# Editing a minibinder against a DUF86 domain-containing protein

The target is a DUF86 domain-containing protein from Gammaproteobacteria.

Target sequence: MESAKLNFNIRLAIRHSLRVLYAREKMKDFFPLTTLSEYKNLSDEEIEHIDQLVYRFQKLQDDMGTKLFKSVVANLGETEVFNKPILEILNTLKKYGVISDDVNWQTMREIRNSLAHEYLDDINSDRALLNYLFETKSLELIQIFKDILDYIKTNLYSNLDEGTQIEINRFYETLAKSDFSDSKD

Starting binder: QEPSEEERKFVRELLIALIEAYYEEKAEGKPEEALKKAEKGIQNLHYFFEEGLTKEEAVKKVFS

Predicted starting complex, target first:
């Protein structure tokens, strides 16, 4: 059922998004890493929070691109969705106004892929990438997901089961309390 | 149209270099105009995935 897949993919993305926000909250006291000494002197606990952010960002980005985007398009009435290339799915989402025309998903994916290569061999590059993830891309990814949820609540409300509606409302409450709200320009 | 593995690697390496440069300029206290130009380069990486552009043309767009 197309709506069952949509509800599952929303809940999965919410869970990853909440973990991104949790990791960010734990990292606020020591990010951005302004010096190489700060990077080299990270404690085991600090590294665990960074690993959580990296892992959950990668999972959220991957699941949105491979599952959630397609589930939304399918619930809008498009056919043969799961066999379509990602660029066609993105164009459809932009056409319906689900995501902003200026969303650069390919750059987001390359950030995700760079993180998968075990923090690169160069510690300056690793530090820069982690700072960029923390300061910019993790919040940008959450914003894209929020825009999708806003669209779904407005245009696909009847496709949401009650449990998913509850989880979306709780997610919005968490966003309002998080540094996501403070970072918006 | 899908980029080759070689093109994806080039784009990732360029992305990392641009991010690194951005943070170096920020640490040096470069003016906001210079930081915005560096960020524009990062945003313009999408040209490597657009049809009808050569690698050389995409590079020009990134650094324009």
């Amino acid at each position: 059922m197309e709506s069952a897949k949509l509800n599952f993919n929303i809940r999965l993305a919410i869970r990853h998004s909440l973990r991104v926000l949790y990791a960010r909250e734990k990292m606020k006291d020591f990010f951005p890493l302004t010096t190489l000494s700060e990077y080299k002197n990270l404690s085991d606990e600090e590294i665990e929070h960074i690993d959580q952010l990296v892992y959950r960002f990668q999972k959220l980005q991957d699941d949105m691109g491979t599952k959630l985007f397609k589930s939304v398009v399918a619930n809008l009435g498009e056919t043969e969705v799961f066999n379509k290339p990602i660029l066609e799915i993105l164009n459809t989402l932009k056409k319906y106004g689900v995501i902003s025309d200026d969303v650069n998903w390919q750059t987001m994916r390359e950030i995700r892929n760079s993180l998968a290569h075990e923090y690169l061999d160069d510690i300056n590059s690793d530090r820069a990438l982690l700072n960029y993830l923390f300061e910019t891309k993790s919040l940008e990814l959450i914003q894209i997901f929020k825009d999708i949820l806003d669209y779904i609540k407005t245009n696909l409300y009847s496709n949401l089961d009650e449990g998913t509606q509850i989880e979306i409302n709780r997610f919005y409450e968490t966003l309002a309390k998080s540094d996501f709200s403070d970072s918006k320009d | 149209q899908e980029p080759s593995e070689e093109e994806r690697k080039f784009v990732r390496e360029l992305l990392i270099a641009l991010i690194e440069a951005y943070y170096e300029e920020k640490a040096e206290g470069k003016p906001e105009e210079a930081l915005k130009k560096a960020e524009k380069g990062i945003q313009n990486l999408h040209y490597f995935f657009e049809e009808g552009l050569t690698k050389e043309e995409a590079v020009k767009k990134v650094f324009s």

All structures and effects on binding described here come from computation, and none has been measured.

## The two binder helices

The variant with L15I and I42W is predicted to bind worse. Beforehand, L15 on binder helix 1 rests against target E110 and I111, and I42 on helix 2 meets target Y132. The variant cannot be placed reliably on the target. The bulky tryptophan may crowd the interface, but either edit could be responsible.

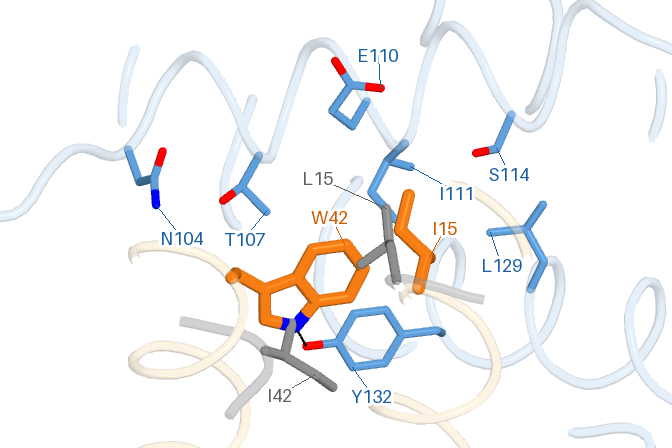
L15I and I42W near target E110, I111 and Y132, with old side chains gray, new ones orange and target residues blue. Here and below, any dashes link polar atoms that lie close in one sampled model; some don't hold up in repeat predictions, and the text doesn't count them.

With I16H and Y23L, predicted binding weakens. On helix 1, I16 originally touches target S125 and L129, while Y23 lies against target A128, N131, Y132 and E135, hydrogen bonding to the last three. No dependable pose emerges, though leucine's side chain cannot make those bonds and histidine makes a nonpolar contact more polar.

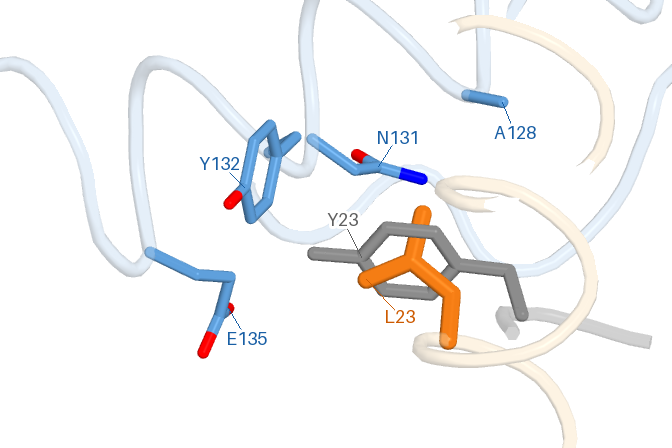
Y23L beside target A128, N131, Y132 and E135.

I19Q and Y23V modify helix 1 together, and computed affinity falls. Binder I19, which sits against target A128 and Y132, turns polar, while position 23 loses its ring and hydroxyl. Both could hurt, but the new contacts are uncertain.

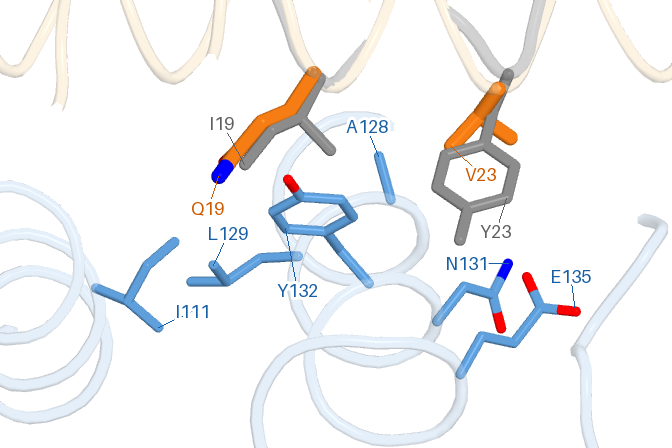
I19Q and Y23V laid onto the earlier pose, near target A128, Y132 and E135.

Swap in I19R alone and the binder ends up weaker in the prediction, again without a reliable pose. The surface formed by target A128 and Y132 probably suits a compact hydrophobic side chain better than a long, charged one.

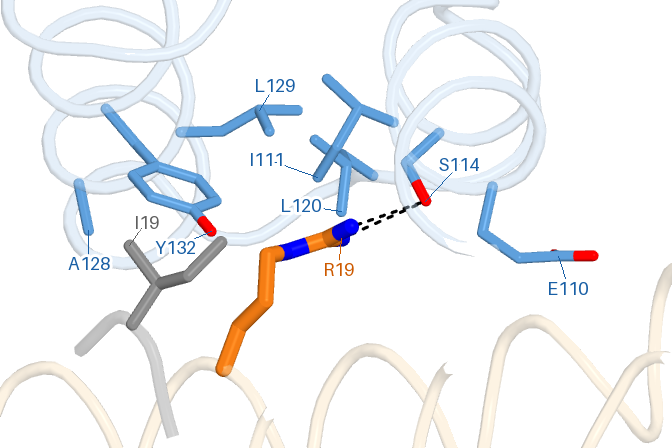
I19R near target A128, L129 and Y132.

## Around target E110 and the polar edges

For R12K with H46Q, the computed verdict is destabilizing for binding. Binder R12 on helix 1 starts with a salt bridge to target E110 and contacts with N113 and H117, while H46 on helix 2 touches target N104. The variant's placement is too uncertain to show what replaces these.

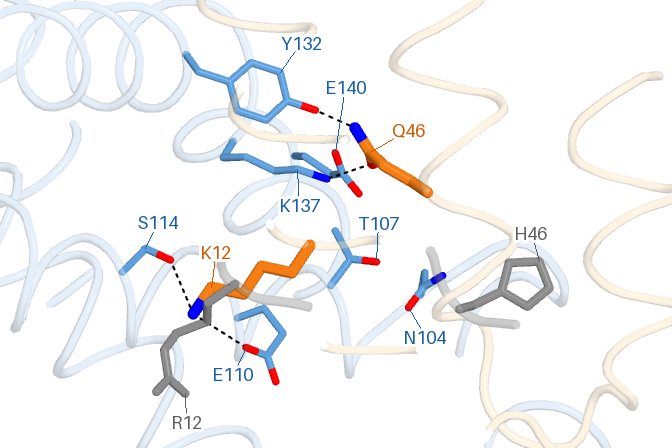
R12K and H46Q with target N104, E110 and S114.

Introducing R12K with E20N is expected to leave binding about the same. K12 trades the arginine's contacts for target S114 and L120. Further along helix 1, N20 only grazes target A128, giving up hydrogen bonds to target S125 but removing a negative charge near target D122. New hydrogen bonds elsewhere, including binder E39 to target Y132, may offset the losses. The starting sequence remains the working design.

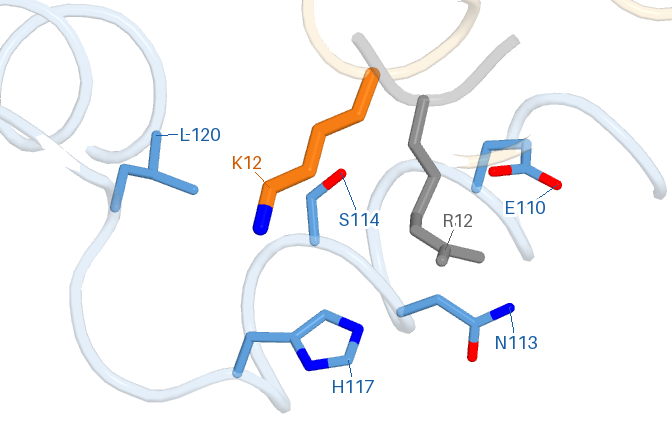
R12K among target E110, N113, S114, H117 and L120.

The K26R variant is predicted to bind better and becomes the working design. On helix 1, K26 hardly reaches target E135, whereas R26 forms a salt bridge with it. The pose also shifts: binder R12 gains a salt bridge to target D126, and binder E20 loses its hydrogen bonds to target S125. The benefit may therefore extend beyond the edited site.

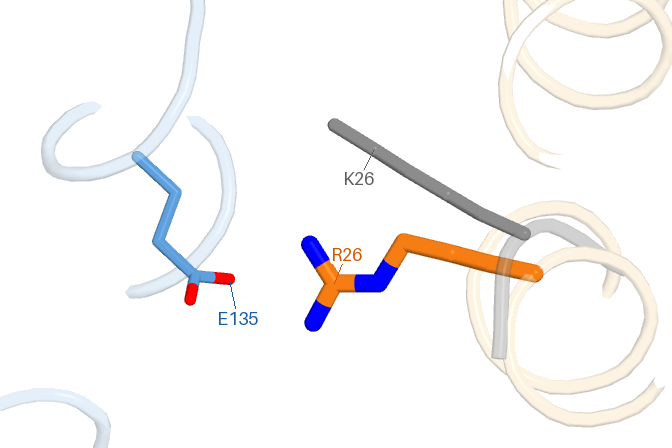
K26R beside target E135, with the old binder laid onto the new pose.

With R8G, modelled binding weakens. In the shifted pose, R8 on helix 1 leans on target Y119 and hydrogen bonds to it. Glycine keeps no lasting contact, and binder R12 loses its bridge to target D126. Glycine's flexibility may also loosen the helix.

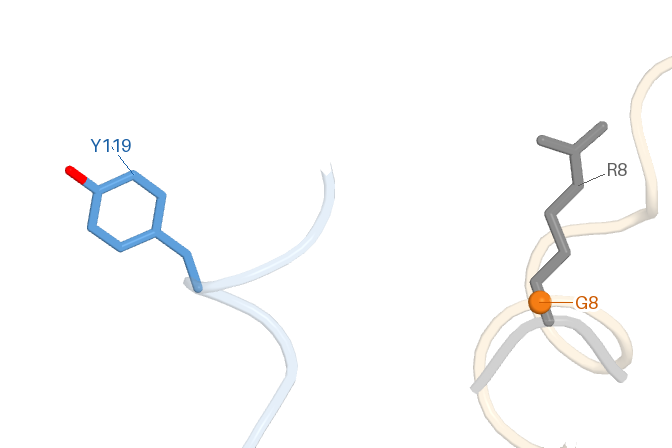
R8G beside target Y119.

## The binder's periphery

F10Y and E50K modify helices 1 and 2 respectively, and predicted affinity rises sharply, so both join the working design. Neither position holds a steady target contact before or after. Binder H46 gains a hydrogen bond to target E110, but the contacts do not really explain so large a gain or say which edit supplies it.

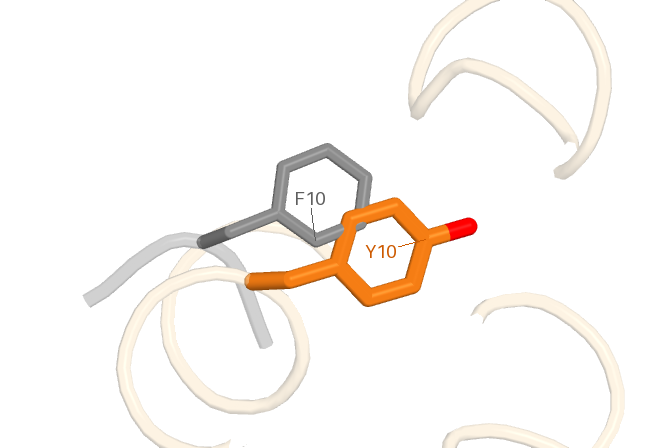
F10Y, with no target residue close enough to draw.

Swap in E20N and the result is a weaker predicted binder. Here E20 only skims target N124, S125 and A128, and N20 skims just A128. The cost may be indirect, since binder H46 exchanges its hydrogen bond to target E110 for one through its backbone. The earlier tolerance of E20N came alongside R12K, in a different background.

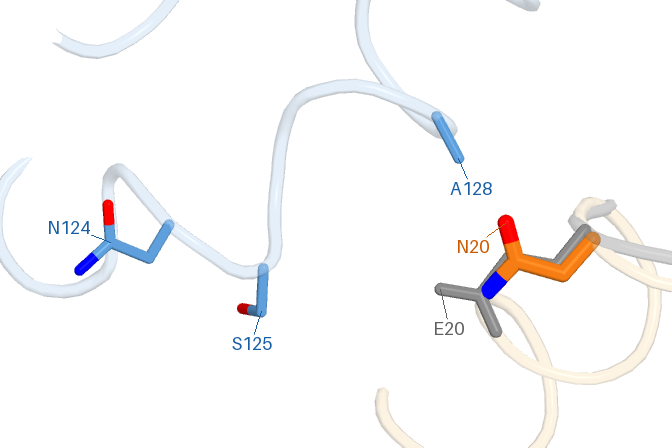
E20N near target N124, S125 and A128.

## Around target Y132 and I111

For A38L, the computed verdict is strongly destabilizing for binding. A38 on helix 2 just brushes target Y132, yet the larger leucine finds no stable contact. The pose shifts, and binder Y22, L35 and E39 all lose their hold on that tyrosine. A small residue here probably leaves its neighbors room to gather around the ring.

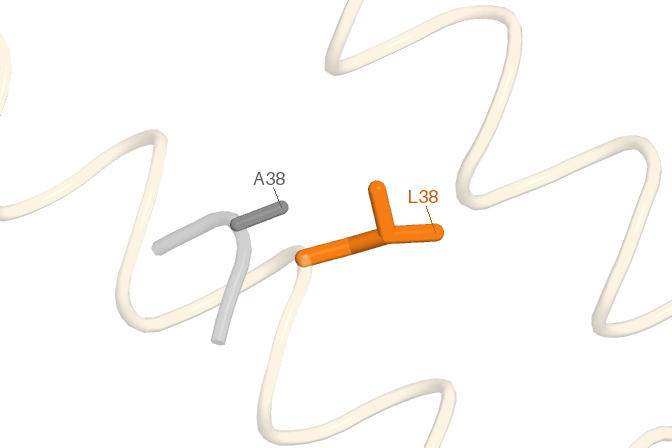
A38L, with the old binder laid onto the new pose and no target residue near enough to draw.

Introducing L35V is expected to lower binding. L35 on helix 2 lies against target Y132, and valine loses that contact, apparently because it is too short to reach.

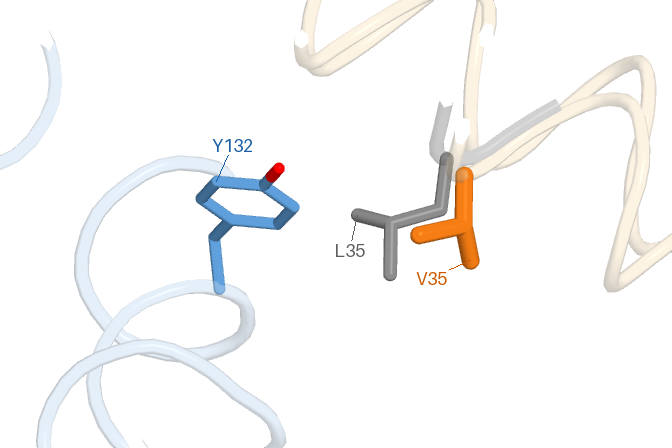
L35V beside target Y132.

The L15E variant is predicted to bind far worse. Glutamate keeps the leucine's contact with target I111 and even adds a hydrogen bond to target S114, though binder Y23 stops resting on target Y132. The new bond probably cannot repay the cost of stripping water from a charge beside a hydrophobic residue.

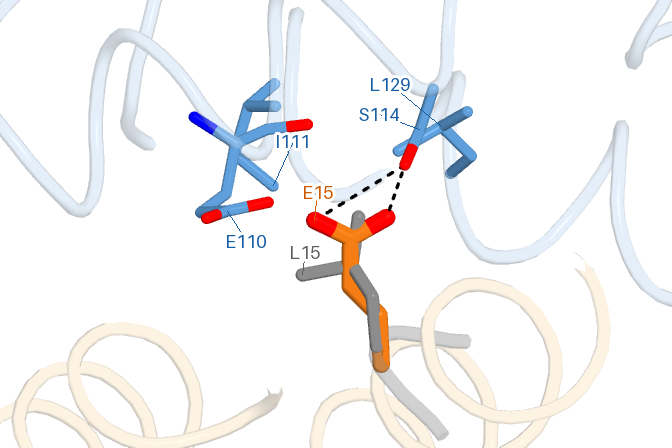
L15E among target E110, I111, S114 and L129.

With I42L, predicted binding improves, and the edit enters the working design. At this stage I42 touches target T107 and E110. Leucine instead spans target T107 and Y132, with a backbone hydrogen bond to T107, while binder E20 regains a hydrogen bond to target S125. The two side chains are the same size, so branching farther from the backbone probably gives the better fit.

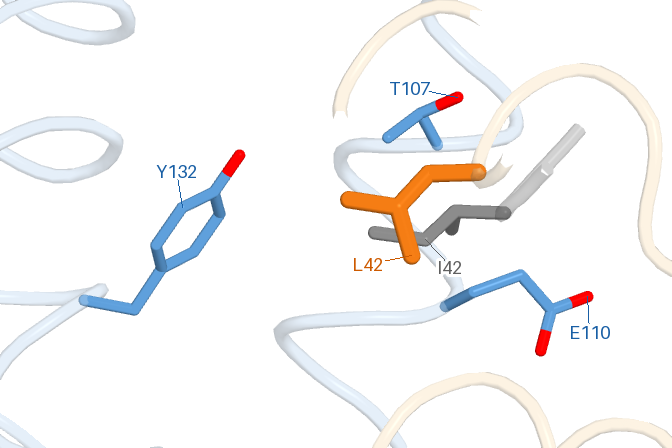
I42L with target T107, E110 and Y132.

## The target's charged side chains

E39L modifies helix 2, and computed affinity falls steeply. Binder E39 hydrogen bonds to target Y132 and forms a salt bridge with target K137, despite the nearby negative charge of target E140. Leucine only grazes Y132 and K137, and binder L35 slips off Y132 too. The polar bonds seem to outweigh any repulsion.

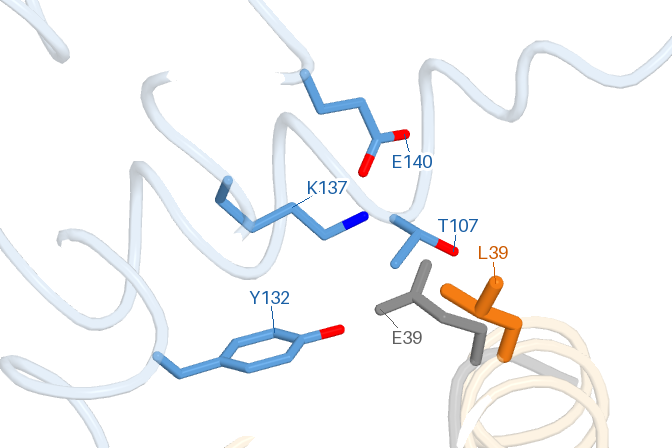
E39L near target Y132, K137 and E140.

Swap in L45I and predicted binding stays much like that of the working design, which keeps L45. This helix 2 leucine touches target E110 and isoleucine does not, suggesting that the contact contributes little.

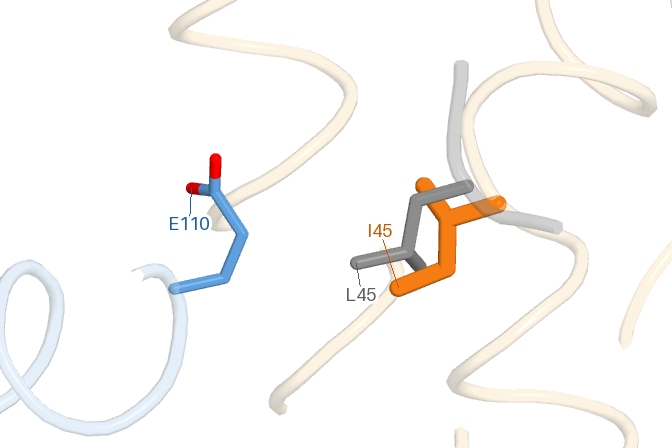
L45I beside target E110.

For the reversal R26K, the computed verdict is neutral for binding. Lysine now makes the salt bridge to target E135 as well, so in this background either positive residue seems to serve. The working design retains R26.

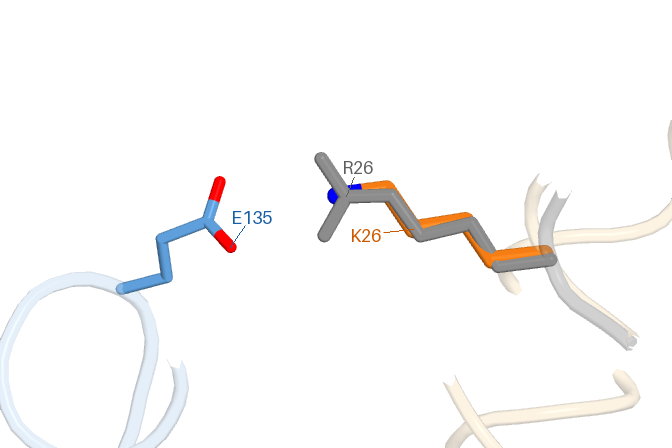
R26K beside target E135.

Introducing E39V is expected to lower binding greatly. Valine loses the hydrogen bond to target Y132 and the bridge to target K137. Binder L35 also leaves target Y132, and binder L42 leaves target T107. As with leucine, a nonpolar side chain appears unable to replace the carboxylate.

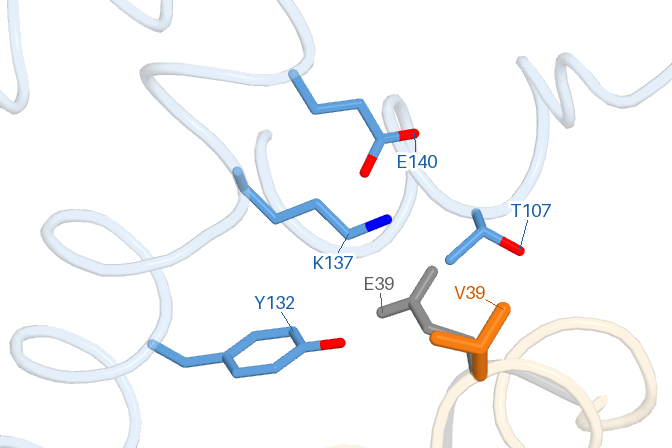
E39V near target T107, Y132, K137 and E140.

## What this target wants from a binder

The best design carries F10Y, K26R, I42L and E50K, and is predicted to bind far better than the start, with a confidently modelled interface.

Final binder: QEPSEEERKYVRELLIALIEAYYEERAEGKPEEALKKAEKGLQNLHYFFKEGLTKEEAVKKVFS

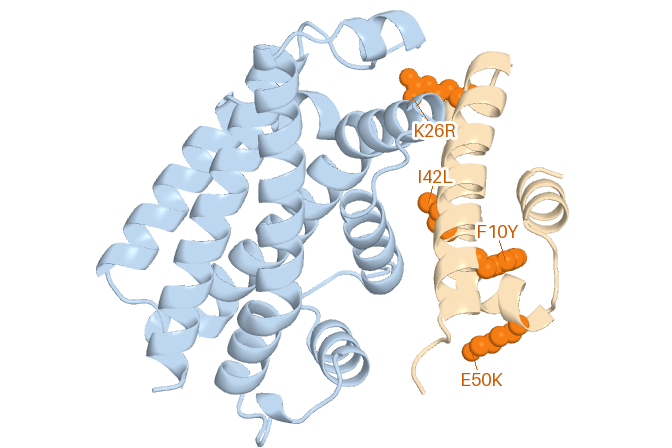
The final complex, with the target pale blue, the binder pale orange and side chains that differ from the start as orange spheres.

The predictions favor surrounding target Y132 with hydrophobic and aromatic side chains: binder I19, Y22, Y23, L35 and L42, with a small alanine at 38. Binder L15 and I16 extend that surface toward target I111 and L129. Single edits support the choices at 15, 19, 35, 38 and 42, whereas I16 and Y23 are changed only in pairs and Y22 is untested.

Around this core, they favor glutamate at binder position 39 for target Y132 and K137, a positive residue at 26 that reaches target E135, arginine at 8, and glutamate over asparagine at 20. Binder Y10 and K50 are favored as a pair, for unclear reasons.

They disfavor glutamate at binder position 15, arginine at 19, a shorter side chain at 35, extra bulk at 38, nonpolar residues at 39 and glycine at 8.